Interviewer: How does a binder grip a helical surface where leucines and alanines lie among acidic side chains? That is the problem at this site on an HTH tetR-type domain-containing protein from Actinomycetota.

The target sequence is: MRTLRAALELFAEYGVGATSYQMIADATGVTKGAIYHQFNTKDELIIAVAEMELATLEDALEAAEALDRRTEARELLLNLVIDHAVEHRRGANTLQFDPVVVRLLSEHKPFQHFIERLYGMLVGDEPGPDTQVRLAALTCVIGGTVSHPLVGDLDDDTLRAQLLETARRLVGLPAAVSKRRTGR

The starting minibinder is: GPTPRDLFEAAQEFVRRFREMRAAAEGTGKTNAEIRRDLEAEQNAESDATGSTSGNLLRVLRDWEAP

Backbone model:
């Protein structure tokens, strides 16, 4: 846990490529050998850091999956995903654009499954180009907006409220209808 | 009606309490749906007693969605 959190902070500050096991050892006070024993490769370390971040949202996803209505589940998840992205906009959120991280996670089935659960709840899981584009757009809007220089001066509450309004349009949340798909 | 901050706070409280109740229910065989129903009942009882929807996710969402 402490090793993974230190690695995350260093990845966010210096980039994954520029972060070494020696830097992590210096930040944590453990030996480089101890870190290597736990994570034999840098790829394994990167994946472990990503899995640590997924765990912070797992409780939210499970709570949303327990709700009776899809609209309630979408509201809960969207709020928590946006809050997580805003909270981490100057750190962990920047990793999603690192080419090494993108490649590794694109090949990592547990991460792919988590993302499908999360975004399937938010945009629907019906296969097709509409769902694919909406998923990609939502991901870019949330992750890209919170770190964008144009919103750098906004406080967290303002950014969260404005991003929620924009993102709700992308996921098709109705204004006042609890069951919008009756008879379709 | 509720603000985005109200909704955010109610969402956080729901997940916090859901996690606590799920941990307390470990080994009992309760499903997540049963835990959610118990949590909803708890929040509704508190709202009924105080006259406030503050921190009650499902009632905040109801007010959020109402015209």
């Amino acid at each position: 846990m402490r090793t993974l959190r230190a690695a995350l902070e260093l990845f966010a500050e210096y980039g994954v490529g520029a972060t070494s096991y020696q830097m992590i050892a210096d930040a944590t006070g453990v030996t480089k050998g101890a870190i290597y024993h736990q994570f034999n490769t840098k790829d394994e370390l990167i994946i472990a850091v990503a899995e640590m971040e997924l765990a912070t949202l797992e409780d939210a996803l499970e709570a949303a999956e327990a709700l009776d209505r899809r609209t309630e589940a979408r509201e809960l998840l969207l709020n928590l995903v946006i809050d997580h992205a805003v909270e981490h906009r100057r750190g962990a959120n920047t990793l999603q654009f690192d080419p090494v991280v993108v490649r590794l996670l694109s090949e990592h089935k547990p991460f792919q499954h988590f993302i499908e659960r999360l975004y399937g709840m938010l945009v629907g899981d019906e296969p097709g180009p509409d769902t694919q584009v909406r998923l990609a757009a939502l991901t870019c809007v949330i992750g890209g907006t919170v770190s964008h220089p144009l919103v750098g001066d906004l406080d967290d509450d303002t950014l969260r409220a404005q991003l929620l309004e924009t993102a709700r349009r992308l996921v098709g949340l109705p204004a006042a209808v609890s069951k919008r798909r009756t008879g379709r | 009606g509720p603000t985005p901050r109200d909704l955010f706070e109610a969402a956080q409280e729901f997940v916090r309490r859901f996690r606590e109740m799920r941990a307390a229910a470990e080994g009992t065989g309760k499903t997540n749906a049963e835990i959610r129903r118990d949590l909803e009942a708890e929040q509704n009882a508190e709202s009924d007693a105080t006259g406030s929807t503050s921190g009650n996710l499902l009632r905040v969402l109801r007010d959020w969605e109402a015209p």

Designer: It has to cover the nonpolar patches without leaving buried charges unpaired. All the structures and binding effects described here come from a prediction model, not from laboratory measurement. Each trial is compared with the parent sequence, the best binder up to that point.

Interviewer: What do the binder mutations L57→F and P67→Q do?

Designer: L57, in helix 3, rests on target L76, while P67, in a loop, has no steady partner. Predicted affinity is far higher, and both mutations enter the parent sequence. F57 covers target E75 as well as L76, and binder L7 also reaches E75. Q67 makes no lasting contact, so the broader ring is a plausible cause, though it is not tested alone.

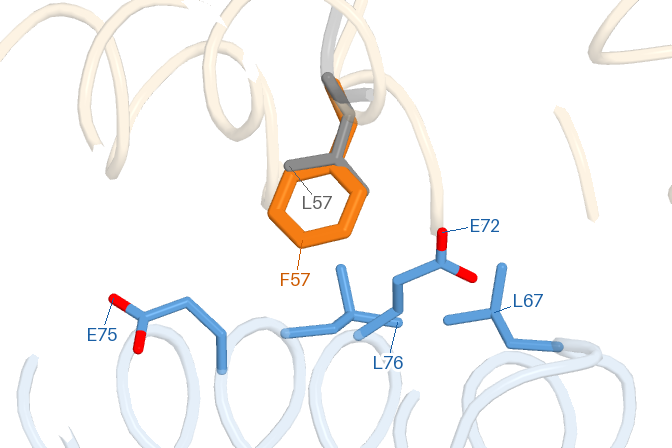
L57→F beside target L67, E72, E75 and L76, with the old side chain gray, the new one orange and target residues blue. Throughout, dashed lines are the polar contacts of just the one model drawn; the text counts only contacts that most of the models share.

Interviewer: And V15→Y?

Designer: V15, in helix 1, sits against target D59, A60, L76 and L80. The mutation is computed to be strongly unfavorable, and no reliable binding arrangement emerges. Tyrosine is probably too large for this space.

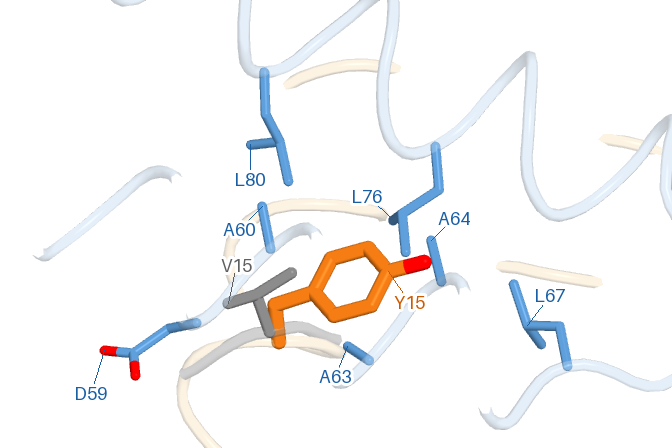
V15→Y laid onto the parent's pose, near target D59, A60, L76 and L80.

Interviewer: What about Q12→S, F57→G and L61→Y?

Designer: Q12 touches target L80 and hydrogen-bonds to D83, F57 covers target E75 and L76, and L61 meets target E72 and E75. The variant scores far below the parent sequence, and its placement is uncertain. Glycine removes the ring and may loosen helix 3, but the three effects cannot be separated.

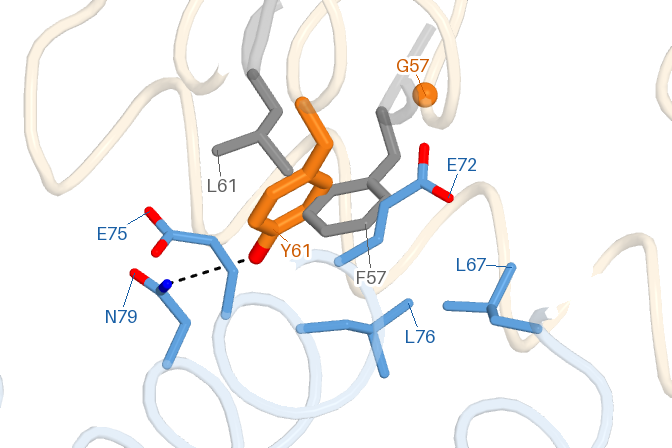
L61→Y and F57→G near target E72, E75 and L76.

Interviewer: How do R5→T, A11→F and V15→F fare?

Designer: R5 forms a salt bridge with target D157, while A11 and V15 both touch target L80. The set is heavily disfavored by the calculation, with no dependable complex. Two added rings could crowd the helix face, and threonine cannot keep the charge pair.

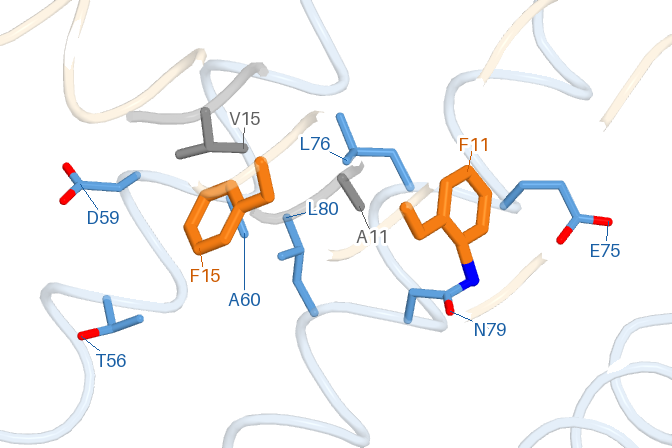
V15→F and A11→F near target D59, A60, L76 and L80.

Interviewer: And P4→L, F18→I and N32→Y?

Designer: P4 rests on target A161, F18 spans target E62, A63 and A66, and N32, in helix 2, only grazes that A66. Predicted affinity is much lower. The binder has no clear placement, so contacts cannot tell us which mutation is responsible.

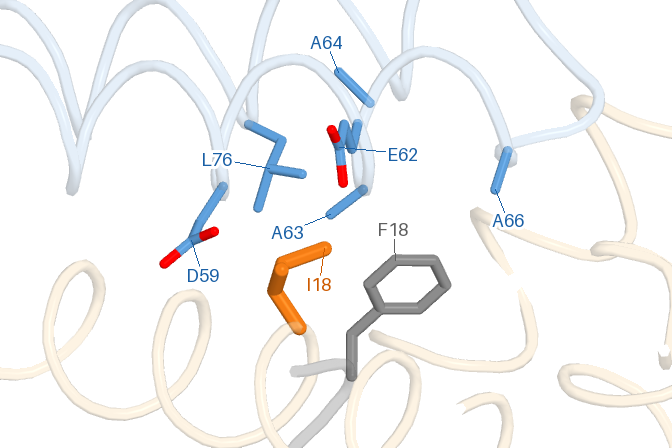
F18→I laid onto the parent's pose, near target E62, A63 and A66.

Interviewer: What does F18→L do alone?

Designer: It replaces the same ring over target E62, A63 and A66, and is predicted to be severely deleterious. The binding geometry becomes uncertain. Leucine is also hydrophobic, which suggests that the ring's reach or flat shape matters.

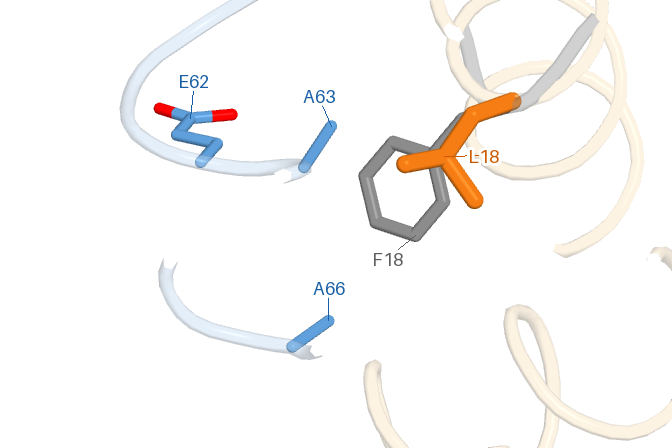
F18→L laid onto the parent's pose, beside target E62, A63 and A66.

Interviewer: How about F8→W with F57→I?

Designer: In this parent, F8 contacts target N79, D83, R160 and L164, while F57 covers target E75 and L76. The pair scores far below the parent sequence and yields no trustworthy complex. Tryptophan may be too bulky, or isoleucine may cover too little of the target.

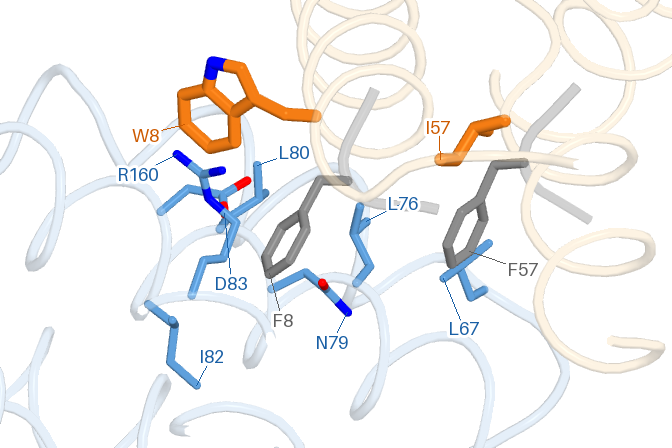
F8→W and F57→I near target L76, N79, D83 and R160.

Interviewer: And F8→W with A11→L and R19→M?

Designer: F8 has those same partners, A11 touches target L80, and R19 forms a salt bridge with target D59. This is computed to be very unfavorable, leaving the interface unresolved. Added bulk and the lost charge pair are both possible causes.

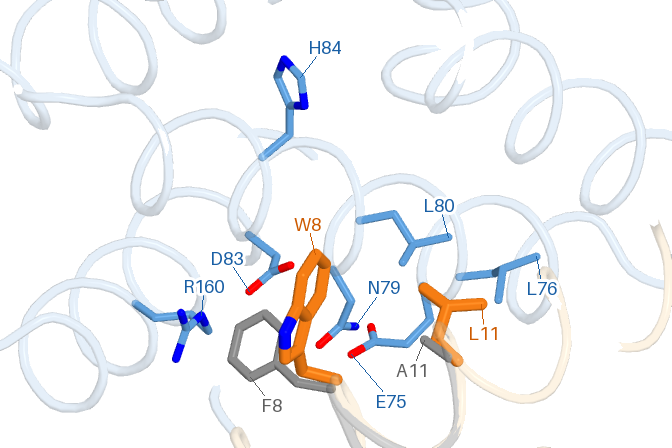
F8→W and A11→L laid onto the parent's pose, near target N79, L80, D83 and R160.

Interviewer: What happens with F8→L, R19→M and E40→K?

Designer: F8 lies by target D83 and R160, R19 pairs with target D59, and E40, in helix 2, lacks a steady partner. Predicted affinity is far lower, with no secure placement. The variant gives up a ring and a salt bridge and also reverses a charge, any of which might contribute.

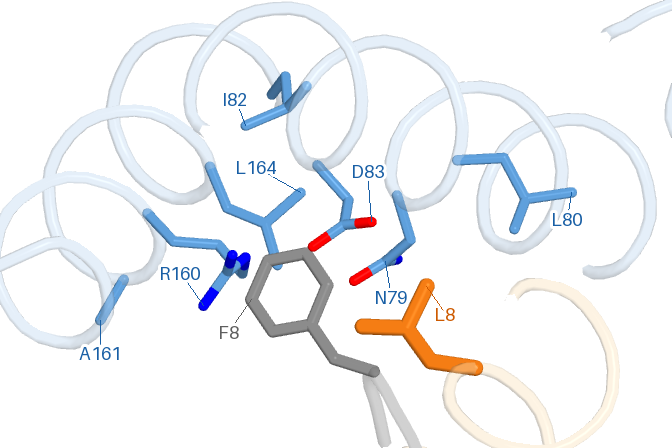
F8→L near target N79, D83, R160 and L164.

Interviewer: And R19→K with F57→L?

Designer: R19 pairs with target D59, and F57 lies over target E75 and L76. The combination is strongly disfavored by the calculation, and its contacts are unreliable. Charge and hydrophobicity are both retained, so side-chain shape probably matters at one position or both.

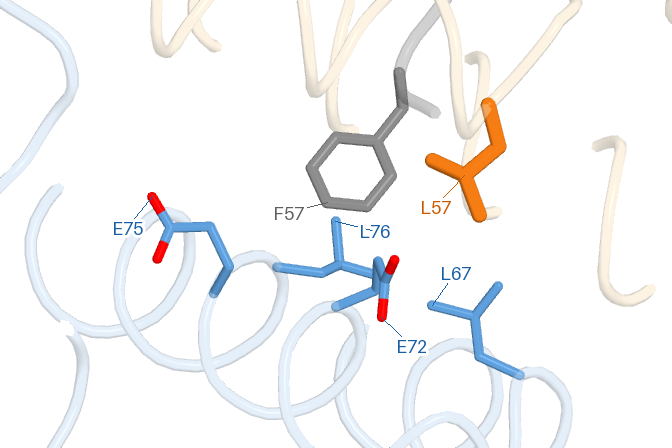
F57→L beside target L67, E72, E75 and L76.

Interviewer: What about A11→W and L61→N?

Designer: A11 faces target L80, and L61 leans on target E72 and E75. Together the mutations are predicted to be highly deleterious, with no well-defined complex. Tryptophan may not fit where a methyl group sits, and asparagine is less suited to a helix than leucine.

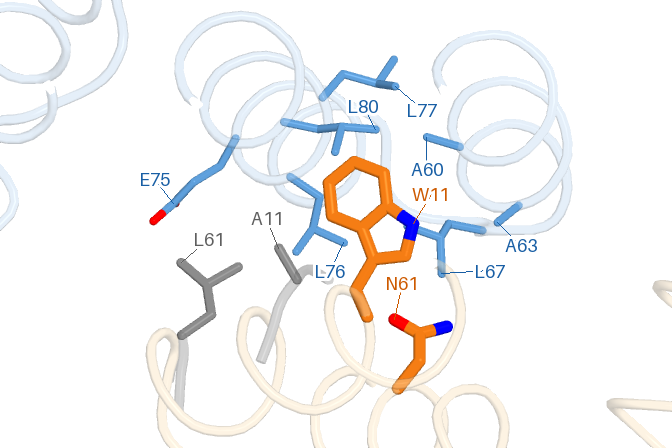
A11→W and L61→N near target E75, L76 and L80.

Interviewer: How does R36→V fare?

Designer: R36, in helix 2, touches target A66 and L67, hydrogen-bonds to the A66 backbone and forms a salt bridge with target D68. The variant scores above the parent sequence and replaces it. V36 keeps only the A66 contact, and binder F14 loses target A63, so the contacts do not explain the gain.

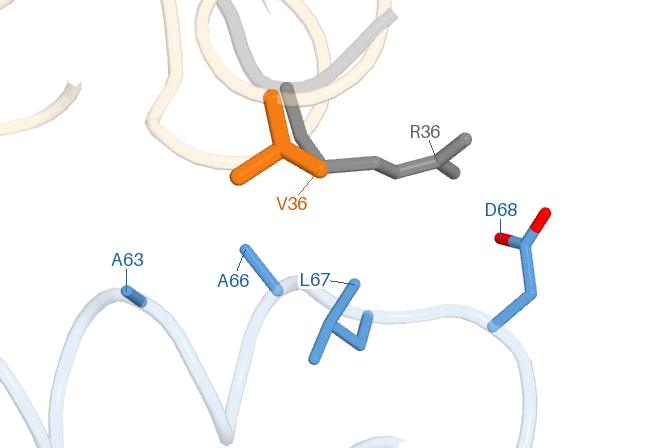
R36→V beside target A63, A66, L67 and D68.

Interviewer: And A11→M, F14→I and F18→I?

Designer: Along helix 1, A11 meets target L80, F14 meets target L67 and L76, and F18 meets target E62 and A63. Predicted affinity is much lower, and the binder cannot be placed reliably. This agrees with the result for F18→L, although the other mutations may contribute.

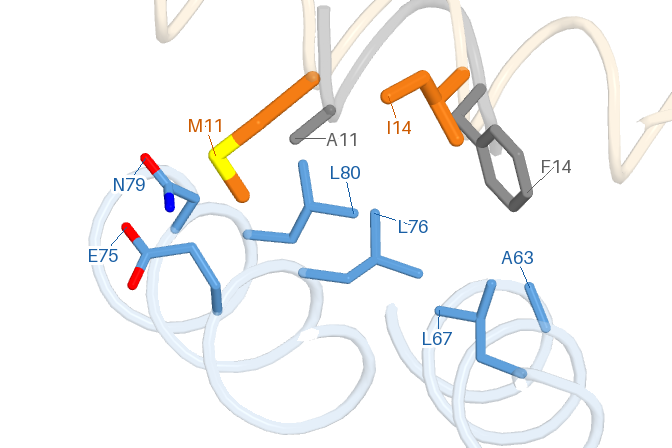
A11→M and F14→I laid onto the parent's pose, near target A63, L67, L76 and L80.

Interviewer: What do R19→K and N32→W do?

Designer: R19 pairs with target D59, while N32 just brushes target E62 and A66. The pair is computed to be strongly unfavorable. Yet K19 keeps the salt bridge, and W32 settles against E62 and A66. Binder F8, F18 and V36 gain target I82, A66 and L67 respectively, while binder V15 loses target L80. That loss might matter, but the contacts offer no clear explanation.

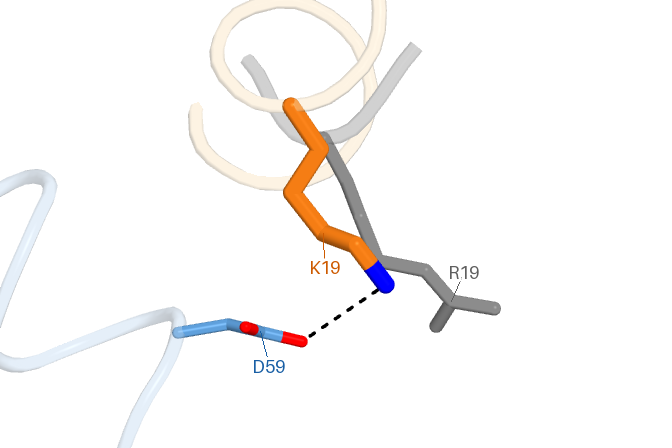
R19→K beside target D59.

Interviewer: How about P4→V?

Designer: P4, near the start of helix 1, rests on target A161. The variant scores below the parent sequence. V4 keeps that contact, binder V36 gains target L67, and binder E65 pairs with target R168. None of this accounts for the decline; perhaps proline suits the start of the helix better.

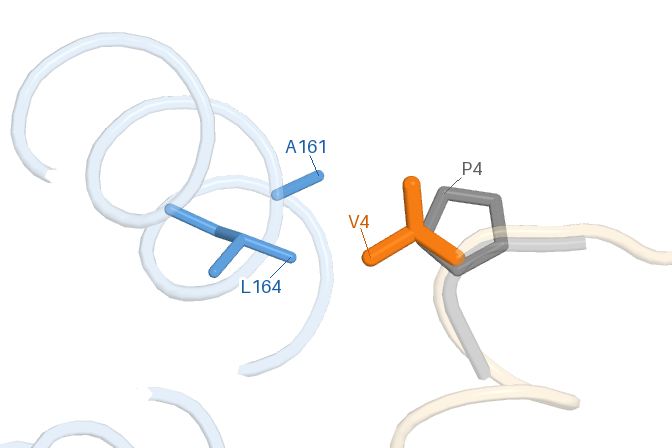
P4→V beside target A161 and L164.

Interviewer: And R5→K, Q12→R and L61→Y?

Designer: R5 pairs with target D157 but lies near the like charge of target R160. Q12 hydrogen-bonds to target D83, and L61 touches target E72 and E75. The set is predicted to be beneficial and is carried forward. K5 keeps its salt bridge without the close approach to R160, R12 forms one with D83, and Y61 extends to target T71. Binder V36 gains target L67, and binder E40 and L58 engage target R69, while binder F14 and V15 lose target L67 and L76 respectively. Better charge matching and wider coverage may both help, but no mutation is isolated.

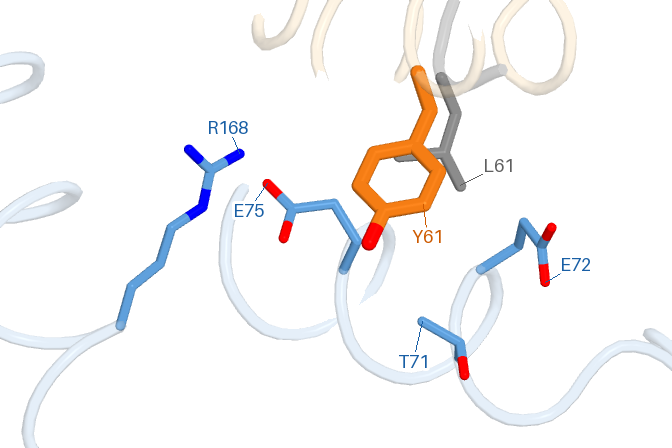
L61→Y beside target T71, E72, E75 and R168.

Interviewer: Which design is best overall?

Designer: The one carrying R5→K, Q12→R, R36→V, L57→F, L61→Y and P67→Q. Its predicted affinity is far higher than that of the start, and its interface is modelled with confidence.

Its sequence is: GPTPKDLFEAAREFVRRFREMRAAAEGTGKTNAEIVRDLEAEQNAESDATGSTSGNFLRVYRDWEAQ

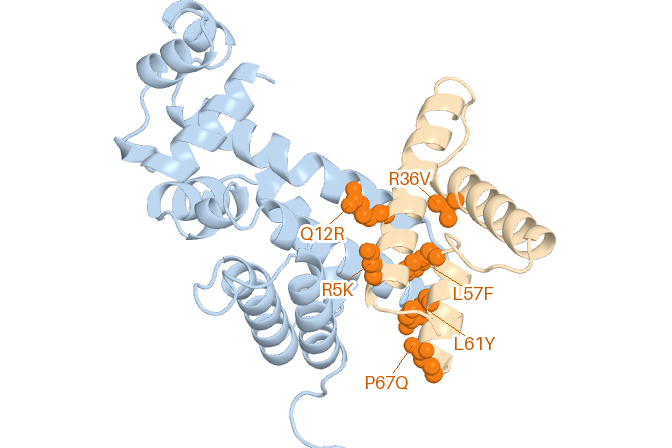
The final complex, with the target pale blue, the binder pale orange and side chains that differ from the start as orange spheres.

Interviewer: So what does this target want from a binder?

Designer: The predictions favor a helix 1 face with phenylalanines at 8, 14 and 18 around the small A11 and V15, which sit against target L80. Single mutations support V15, F18 and P4, whereas the evidence for F8, A11 and F14 comes from combinations. Around that core, the favored design pairs positive side chains with acids: binder K5 with target D157, R12 with target D83, R19 with target D59, and R22 with target D59 and E62. On helix 3, the aromatic F57 and Y61 cover the target between T71 and L76, and on helix 2, valine is preferred to arginine at 36.

The calculations argue against enlarging binder positions 11 and 15, or trading the interface phenylalanines for aliphatic residues. They also caution against judging by contacts alone, since a variant can gain them while its predicted affinity falls.